# Pairing a minibinder with the strand edge of a DUF1257 protein

An exposed β-strand edge offers backbone hydrogen bonds, but water already satisfies them. A binder has to replace that water while fitting its side chains among the neighboring charged and nonpolar groups. That was the problem posed by this site, a strand beside a helix in a DUF1257 domain-containing protein from Acidobacteriota.

Target sequence: MSKYAHTVTELREGKHLVEALREMGYHPEVHPQGAKLNSYYSEQETKVAHVIIRRRELPGAYGDIGFVRQPDGRFGMVGDELDEHAGYGAKWLGRAQQIYKEKQTLAVARTKGYILKKREVIQALQGQQVRLQFAVRR

Starting minibinder, 63 residues: EDKPEIIVIFGTDGSIYLEAIKYNKDGKELQRFVFKANEKKIGIAADILFETFGDSVYKILSQ

The predicted pose of the binder on its target:
């Protein structure tokens, strides 16, 4: 019997979360009141989430991946405990959060009138880094 | 002419760095400061970084 695992994230803005997941190639469902997550064993444990990637889009996964808005405004990530080993663990979440932060930064920069001069992806020891270089214009 | 530039760097480990760069008249890098951002509120931190450091980058470079 599988259990759902829960990971607290630093994701707060649903718009940028959805944008990040779409850039990763997913088509997340948005449910402001929540919708039930499905898994291979979901009859035994019911979980509800507000942003959902359905299992049919997750090769090798035992269940849906859900993002649940918490009282402090952060999303928690919910998924089948076994799916961490199918490629939906810390590296996967880190990639989603990296894209999220990039999109949020670009939106803020645009409202401030900063000009994106250069975007670089650099391979570092612990994974890739995304570098955004801005010129401040008045 | 010698306006500083801001680089924001995002790692997959949740790290955020802000670099503020000052150039000379020939476009060569004269000075660079690197700050590690607070990791606990990264989503809010991106907004705060631009709000706080984008307008204050000159103060950072003159230290």
């Amino acid at each position: 019997m599988s259990k759902y695992a829960h990971t607290v994230t630093e994701l707060r803005e649903g718009k940028h979360l959805v944008e990040a997941l779409r850039e990763m190639g997913y088509h997340p469902e948005v449910h402001p009141q929540g919708a039930k997550l499905n898994s291979y064993y979901s009859e035994q444990e019911t979980k509800v989430a507000h942003v959902i990637i359905r299992r049919r889009e997750l090769p090798g996964a035992y269940g849906d991946i859900g993002f649940v808005r918490q009282p402090d405004g952060r999303f928690g990530m919910v998924g089948d405990e076994l799916d961490e080993h199918a490629g939906y663990g810390a590296k996967w979440l880190g990639r989603a959060q990296q894209i999220y932060k990039e999109k949020q930064t670009l939106a803020v920069a645009r409202t401030k009138g900063y000009i994106l001069k250069k975007r670089e992806v650099i391979q570092a020891l612990q994974g890739q880094q995304v570098r955004l270089q801005f010129a401040v214009r008045r | 002419e010698d306006k500083p530039e801001i680089i924001v760097i995002f790692g997959t480990d949740g790290s955020i760095y802000l670099e503020a760069i000052k150039y000379n008249k020939d476009g060569k890098e004269l000075q660079r400061f690197v700050f590690k951002a607070n990791e606990k509120k990264i989503g809010i931190a991106a907004d705060i970084l631009f709000e706080t450091f984008g307008d204050s980058v000159y103060k950072i470079l003159s230290q």

All structures and binding outcomes described here came from computational prediction, and none was measured.

In the starting model, binder residues I6, V8 and F10 paired through their backbones with target F134, L132 and V130, while F50 on the binder's helix lay against the target's helix. Each variant was built on and compared with the reference, the best design so far, which was initially this starting sequence.

## The paired strand and nearby loops

V8A, in the middle of the binder's first strand, was predicted to leave binding about the same. Valine had been hydrogen bonded through its backbone to target L132, and alanine kept that pairing, which does not involve the lost methyl groups.

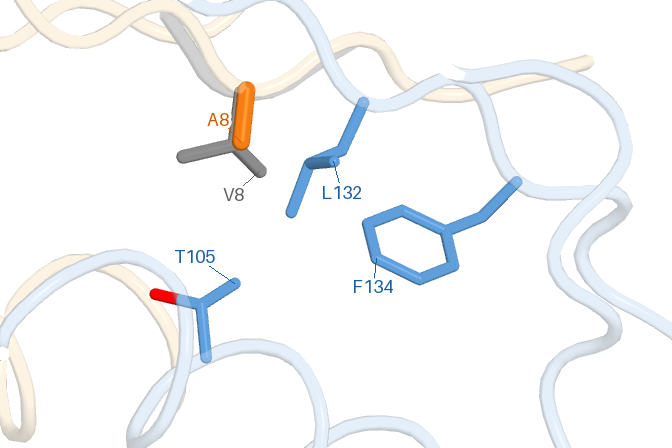
V8A is shown with target T105, L132 and F134, with the old side chain in gray, the new one in orange and target residues in blue. The close-ups each come from a single predicted structure, whose polar contacts are dashed; only those that persist from model to model count as bonds in the text.

G43K, in a binder loop, was computed to be neutral. Glycine had only grazed target Q104, and lysine found no lasting partner. Binder P4 gained a backbone hydrogen bond with target V136, with no evident benefit.

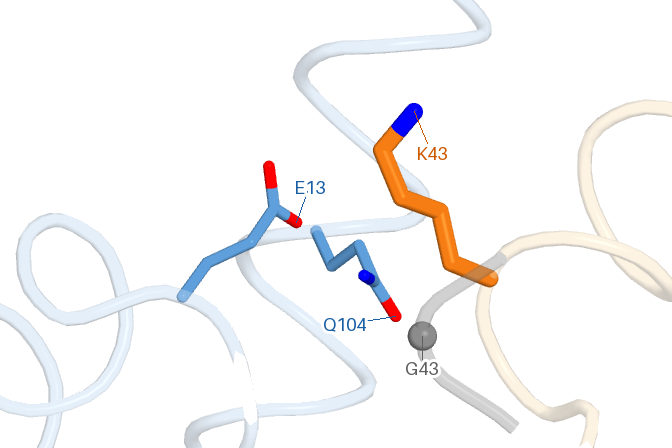
G43K is shown near target E13 and Q104, with the old binder superimposed on the new pose.

I6Q, in the first strand, was predicted to weaken binding. Isoleucine had paired with the backbone of target F134 and rested against target V136, whereas the glutamine variant could not be placed reliably. A polar amide probably suited this nonpolar patch poorly, although there was no dependable structure to check that against.

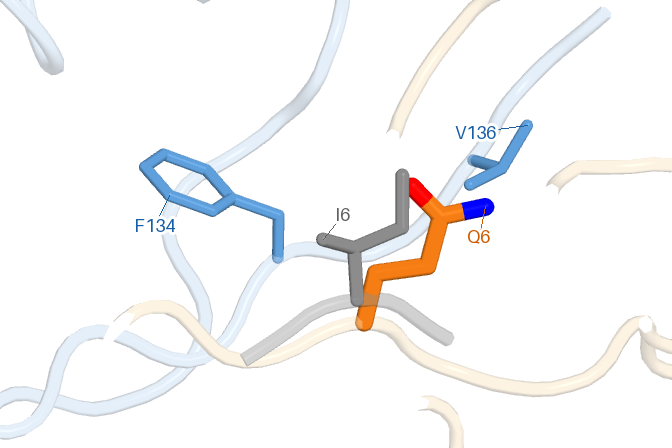
I6Q is shown beside target F134 and V136.

E5I, one position earlier, was expected to hurt. Glutamate had lain against target K117, formed a salt bridge with it and hydrogen bonded to target Q133. With isoleucine, the arrangement of the complex became uncertain. A hydrocarbon side chain can make neither polar interaction, which may explain the loss.

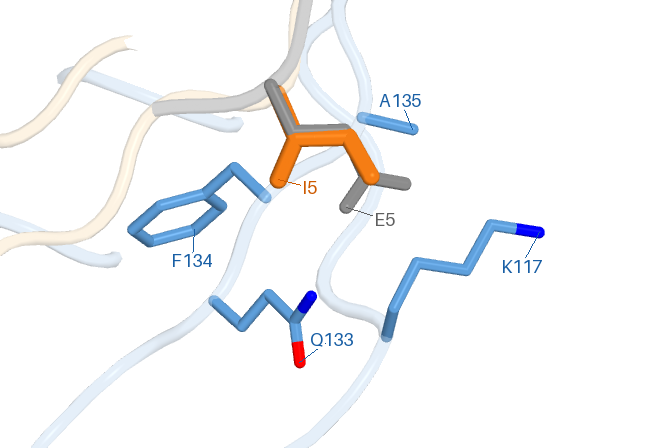
E5I appears with target K117, Q133, F134 and A135.

G14E, in the loop after that strand, made no appreciable difference to predicted binding. Like glycine, glutamate merely brushed target K101, despite their opposite charges. Elsewhere, binder P4 paired with target V136 and binder E5 met target F134, while binder E19 lost its salt bridge to target R131. The starting design remained the reference.

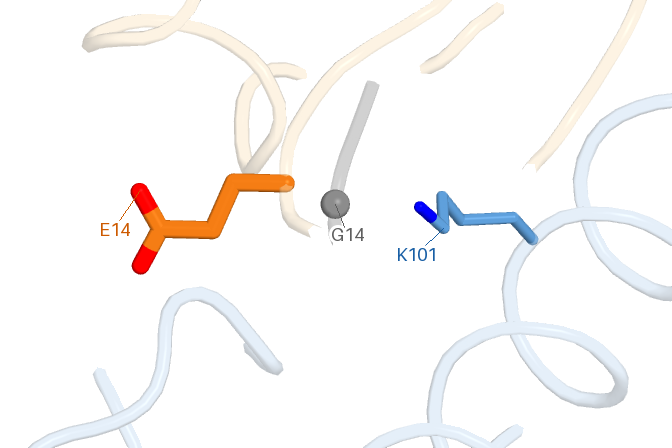
G14E is drawn with target K101.

## The binder's helix and the loop before it

A46R, on the binder's helix, was predicted to bind about as well as the reference. Alanine had scarcely reached target Q104 and T105, and the longer arginine settled against Q104. Binder P4 and E5 again picked up target V136 and F134, but the added contact brought no net advantage.

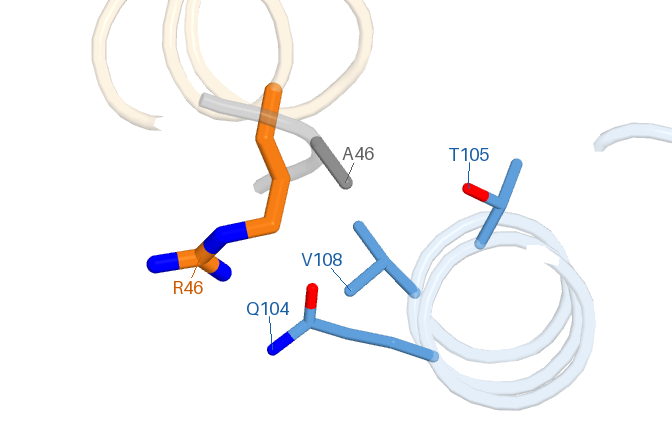
A46R is shown with target Q104, T105 and V108.

F50S, a turn along the helix, was expected neither to help nor to hurt. The ring had sat among target T105, V108, A109, Y114 and F134, while serine held no persistent contact. Giving up so much nonpolar packing would ordinarily be costly, and the contacts did not explain why it was tolerated.

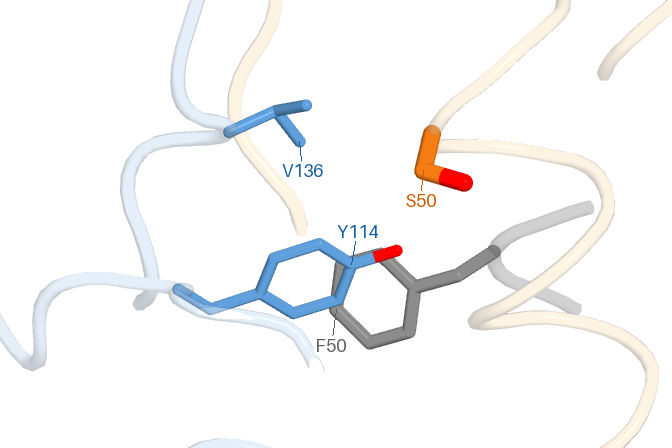
F50S appears with target Y114 and V136, with the old binder overlaid on the new pose.

I44D, in the loop before the helix, left computed binding essentially unchanged. Neither residue engaged the target consistently, which probably explains why a charge could replace a hydrocarbon. Binder E5 stopped packing against target K117, at no apparent cost.

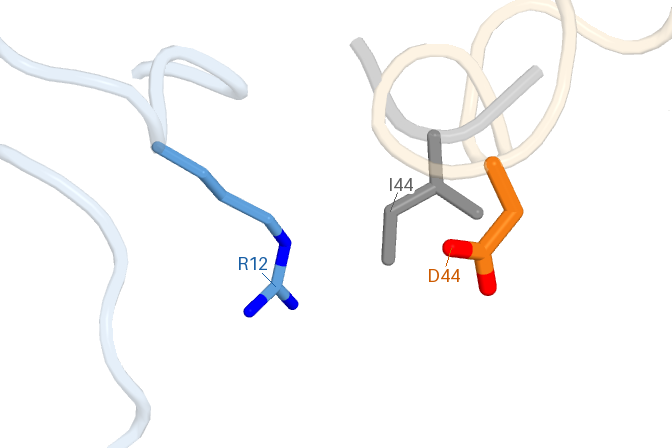
I44D is drawn with target R12.

F50N, back on the helix, was computed to be neutral. Asparagine exchanged the ring's broad contact for packing against target V136, and binder D47 gained a salt bridge with target K112. Taken with the serine variant, this suggested that the starting design did not depend on an aromatic residue here. None of these substitutions was kept.

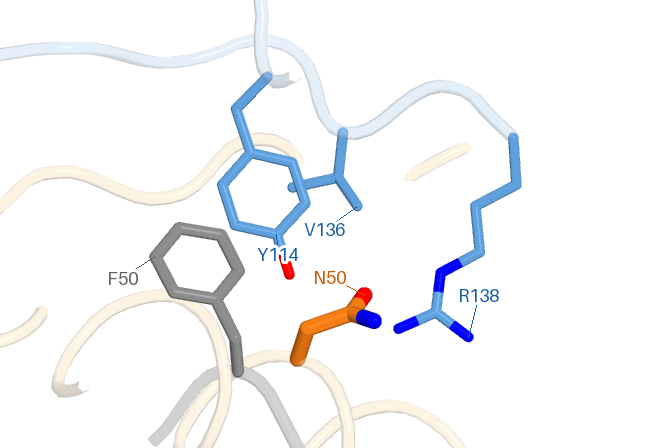
F50N is shown with target Y114, V136 and R138, with the old binder aligned to the new pose.

G54T, farther along the helix, was predicted to strengthen binding and became the reference. Glycine had lightly touched target Y114 and V136, threonine only skimmed Y114, and the salt bridge from binder E19 to target R131 disappeared. These contacts did not account for the gain, though replacing a flexible glycine may have restrained this part of the binder.

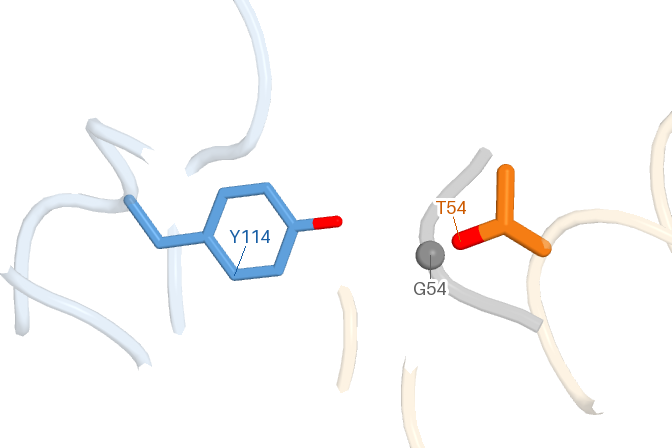
G54T is shown beside target Y114, with the old binder superimposed on the new pose.

## Side chains along the target's strand

I7K, on the binder's first strand, was computed to be unfavorable and was dropped. In the new reference, isoleucine lay across target R131 and Q133, and lysine retained only Q133. Repulsion between lysine and the target arginine was a plausible cause, and a new contact between binder D47 and target V108 evidently did not compensate.

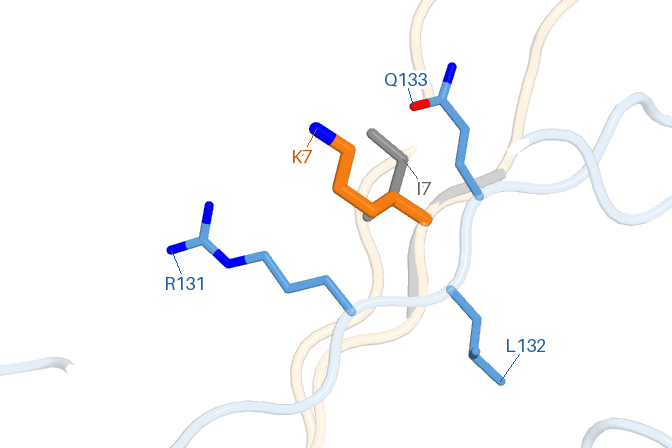
I7K appears with target R131, L132 and Q133.

Y58L, on the binder's helix, was predicted to bind far better and joined G54T in the reference. Tyrosine had made no stable contact, whereas leucine nestled against target Y114 and V136. The strand gained packing too, binder I6 against target F134 and binder V8 against target L132, although binder F10 lost touch with L132. Binder E39 also formed a salt bridge with target K101. The smaller, wholly nonpolar leucine probably fitted this patch better and let the whole binder seat more closely.

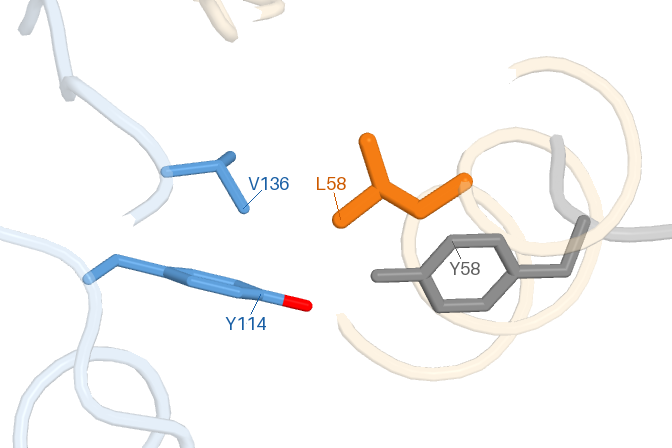
Y58L is shown with target Y114 and V136, with the old binder overlaid on the new pose.

I7G, in the first strand, was expected to have little effect on binding. Isoleucine had leaned on target R131 in this reference, and glycine made only a glancing contact with target L132. Since removing the side chain was tolerated, the earlier lysine penalty more likely came from added charge than from lost packing, though the references differed. Isoleucine stayed.

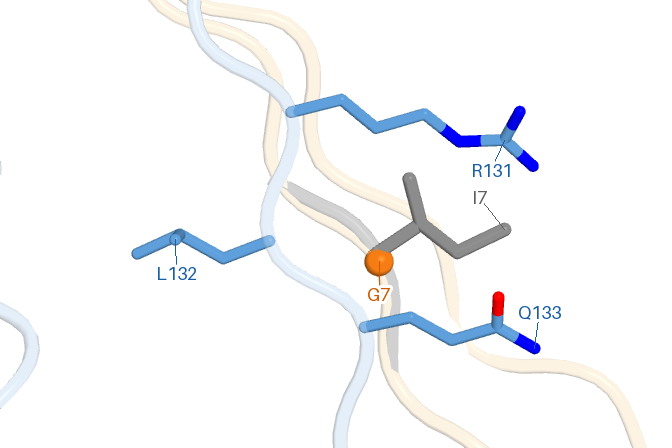
I7G is drawn with target R131, L132 and Q133.

## The loop facing the target's helix

E39T, in a binder loop, was computed to be favorable and was carried forward with G54T+Y58L. Glutamate's salt bridge to target K101 gave way to hydrogen bonds from threonine to target E10 and K101, and binder K40 came to rest against target E10. A neutral hydroxyl can both donate and accept hydrogen bonds, so it may have suited these opposite charges better than a carboxylate, which attracts one and repels the other.

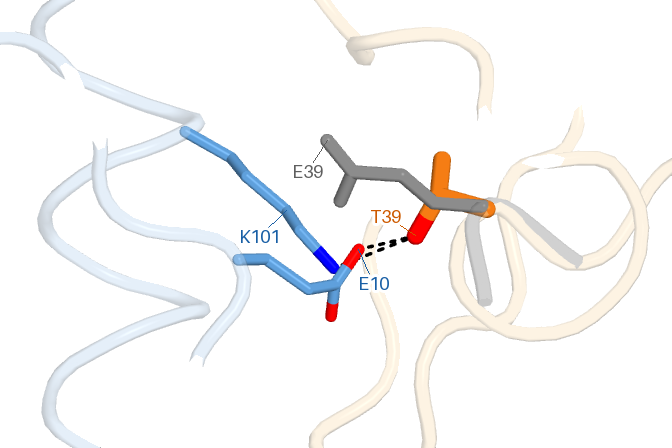
E39T is shown with target E10 and K101.

## The ends of the strand and helix

E5T, at the beginning of the first strand, was predicted to bind much like the reference and was not retained. A hydrogen bond to target Q133 became a packing contact. Binder K3 met target V136 and binder F10 regained target L132, while binder P4 lost its backbone pairing with V136. Threonine's hydroxyl may have made it more acceptable than isoleucine, or the improved reference may simply have been more forgiving.

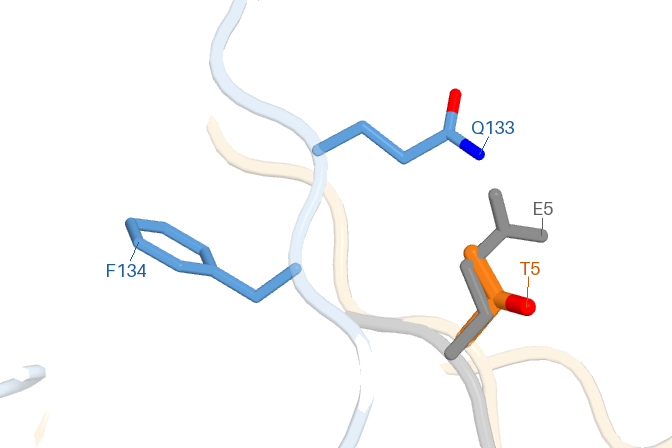
E5T appears beside target Q133 and F134.

F10A, at the strand's other end, was predicted to weaken binding. Alanine preserved the backbone hydrogen bonds to target Q98 and V130 but lost the ring's packing against target K101, E102 and T105. Binder V8 shifted from target L132 to T105, and binder T39 pressed against target K101. These adjustments apparently could not replace a large side chain covering the nonpolar parts of the target's helix.

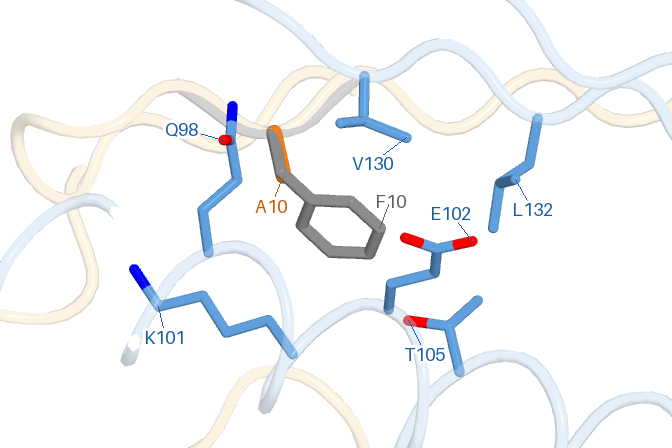
F10A is shown among target Q98, K101, E102, T105, V130 and L132.

S62K, at the end of the binder's helix, was expected to make no real difference. Serine had no regular partner, and lysine reached only the fringe of target V136, R137 and R138, where the arginines offered no complementary charge. Binder P4 lost its packing against V136, and the reference stood.

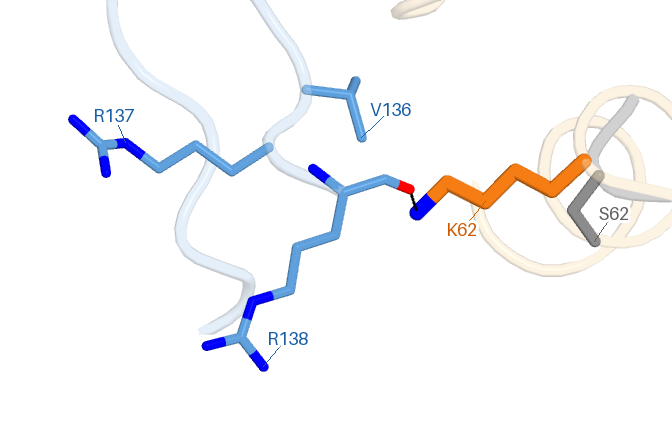
S62K is drawn with target V136, R137 and R138.

F10M, in the first strand, was predicted to bind about equally well. Methionine kept the backbone bonds to target Q98 and V130 and the packing against target K101 and E102. It traded target T105 for L132, which binder V8 no longer packed against. Set beside alanine, this suggested that nonpolar bulk mattered more than aromaticity. Phenylalanine remained in the reference.

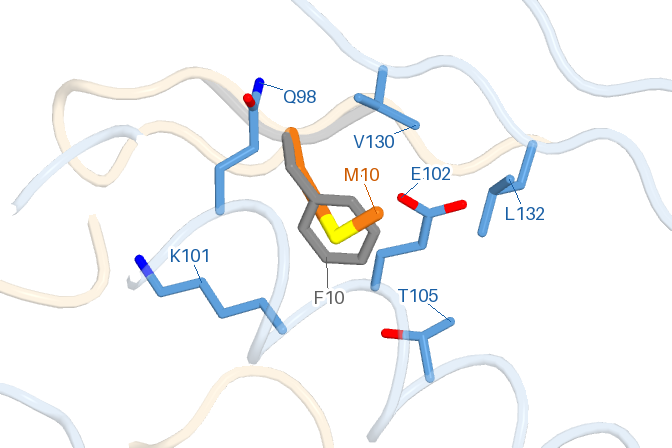
F10M appears among target Q98, K101, E102, T105, V130 and L132.

## The whole interface

The best design overall carried E39T+G54T+Y58L and was predicted to bind far better than the start.

Final sequence: EDKPEIIVIFGTDGSIYLEAIKYNKDGKELQRFVFKANTKKIGIAADILFETFTDSVLKILSQ

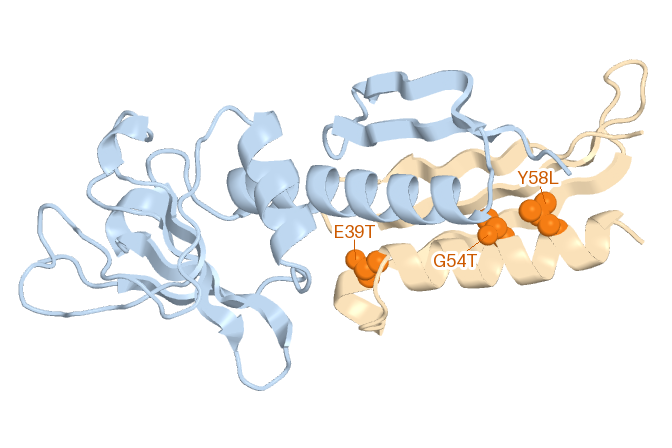
The final complex is shown with the target in pale blue, the binder in pale orange and the side chains that differ from the start as orange spheres.

For this target, the predictions favored a paired strand supported by nonpolar packing at both ends. Binder positions 4, 6, 8 and 10 supplied the backbone pairing. At one end, position 10 needed a bulky hydrophobic residue, phenylalanine or methionine, against target K101 and E102. At the other, binder I6 and L58 covered target Y114 and V136, with leucine at 58 giving the largest predicted gain.

Around that core, threonine was favored at binder position 39, between target E10 and K101, and at position 54, where in the final model it touched and hydrogen bonded to target Y114. Binder E51 and D55 formed salt bridges with target K112, but their contribution was untested. Binder F50 packed broadly, yet was replaceable in the starting design.

The predictions argued against glutamine at binder position 6, isoleucine at 5 in the starting design, lysine at 7 beside target R131, and alanine at 10. They gave no reason to add charge at binder positions 14, 43, 44, 46 or 62, where the charged residues tried formed no salt bridge with the target.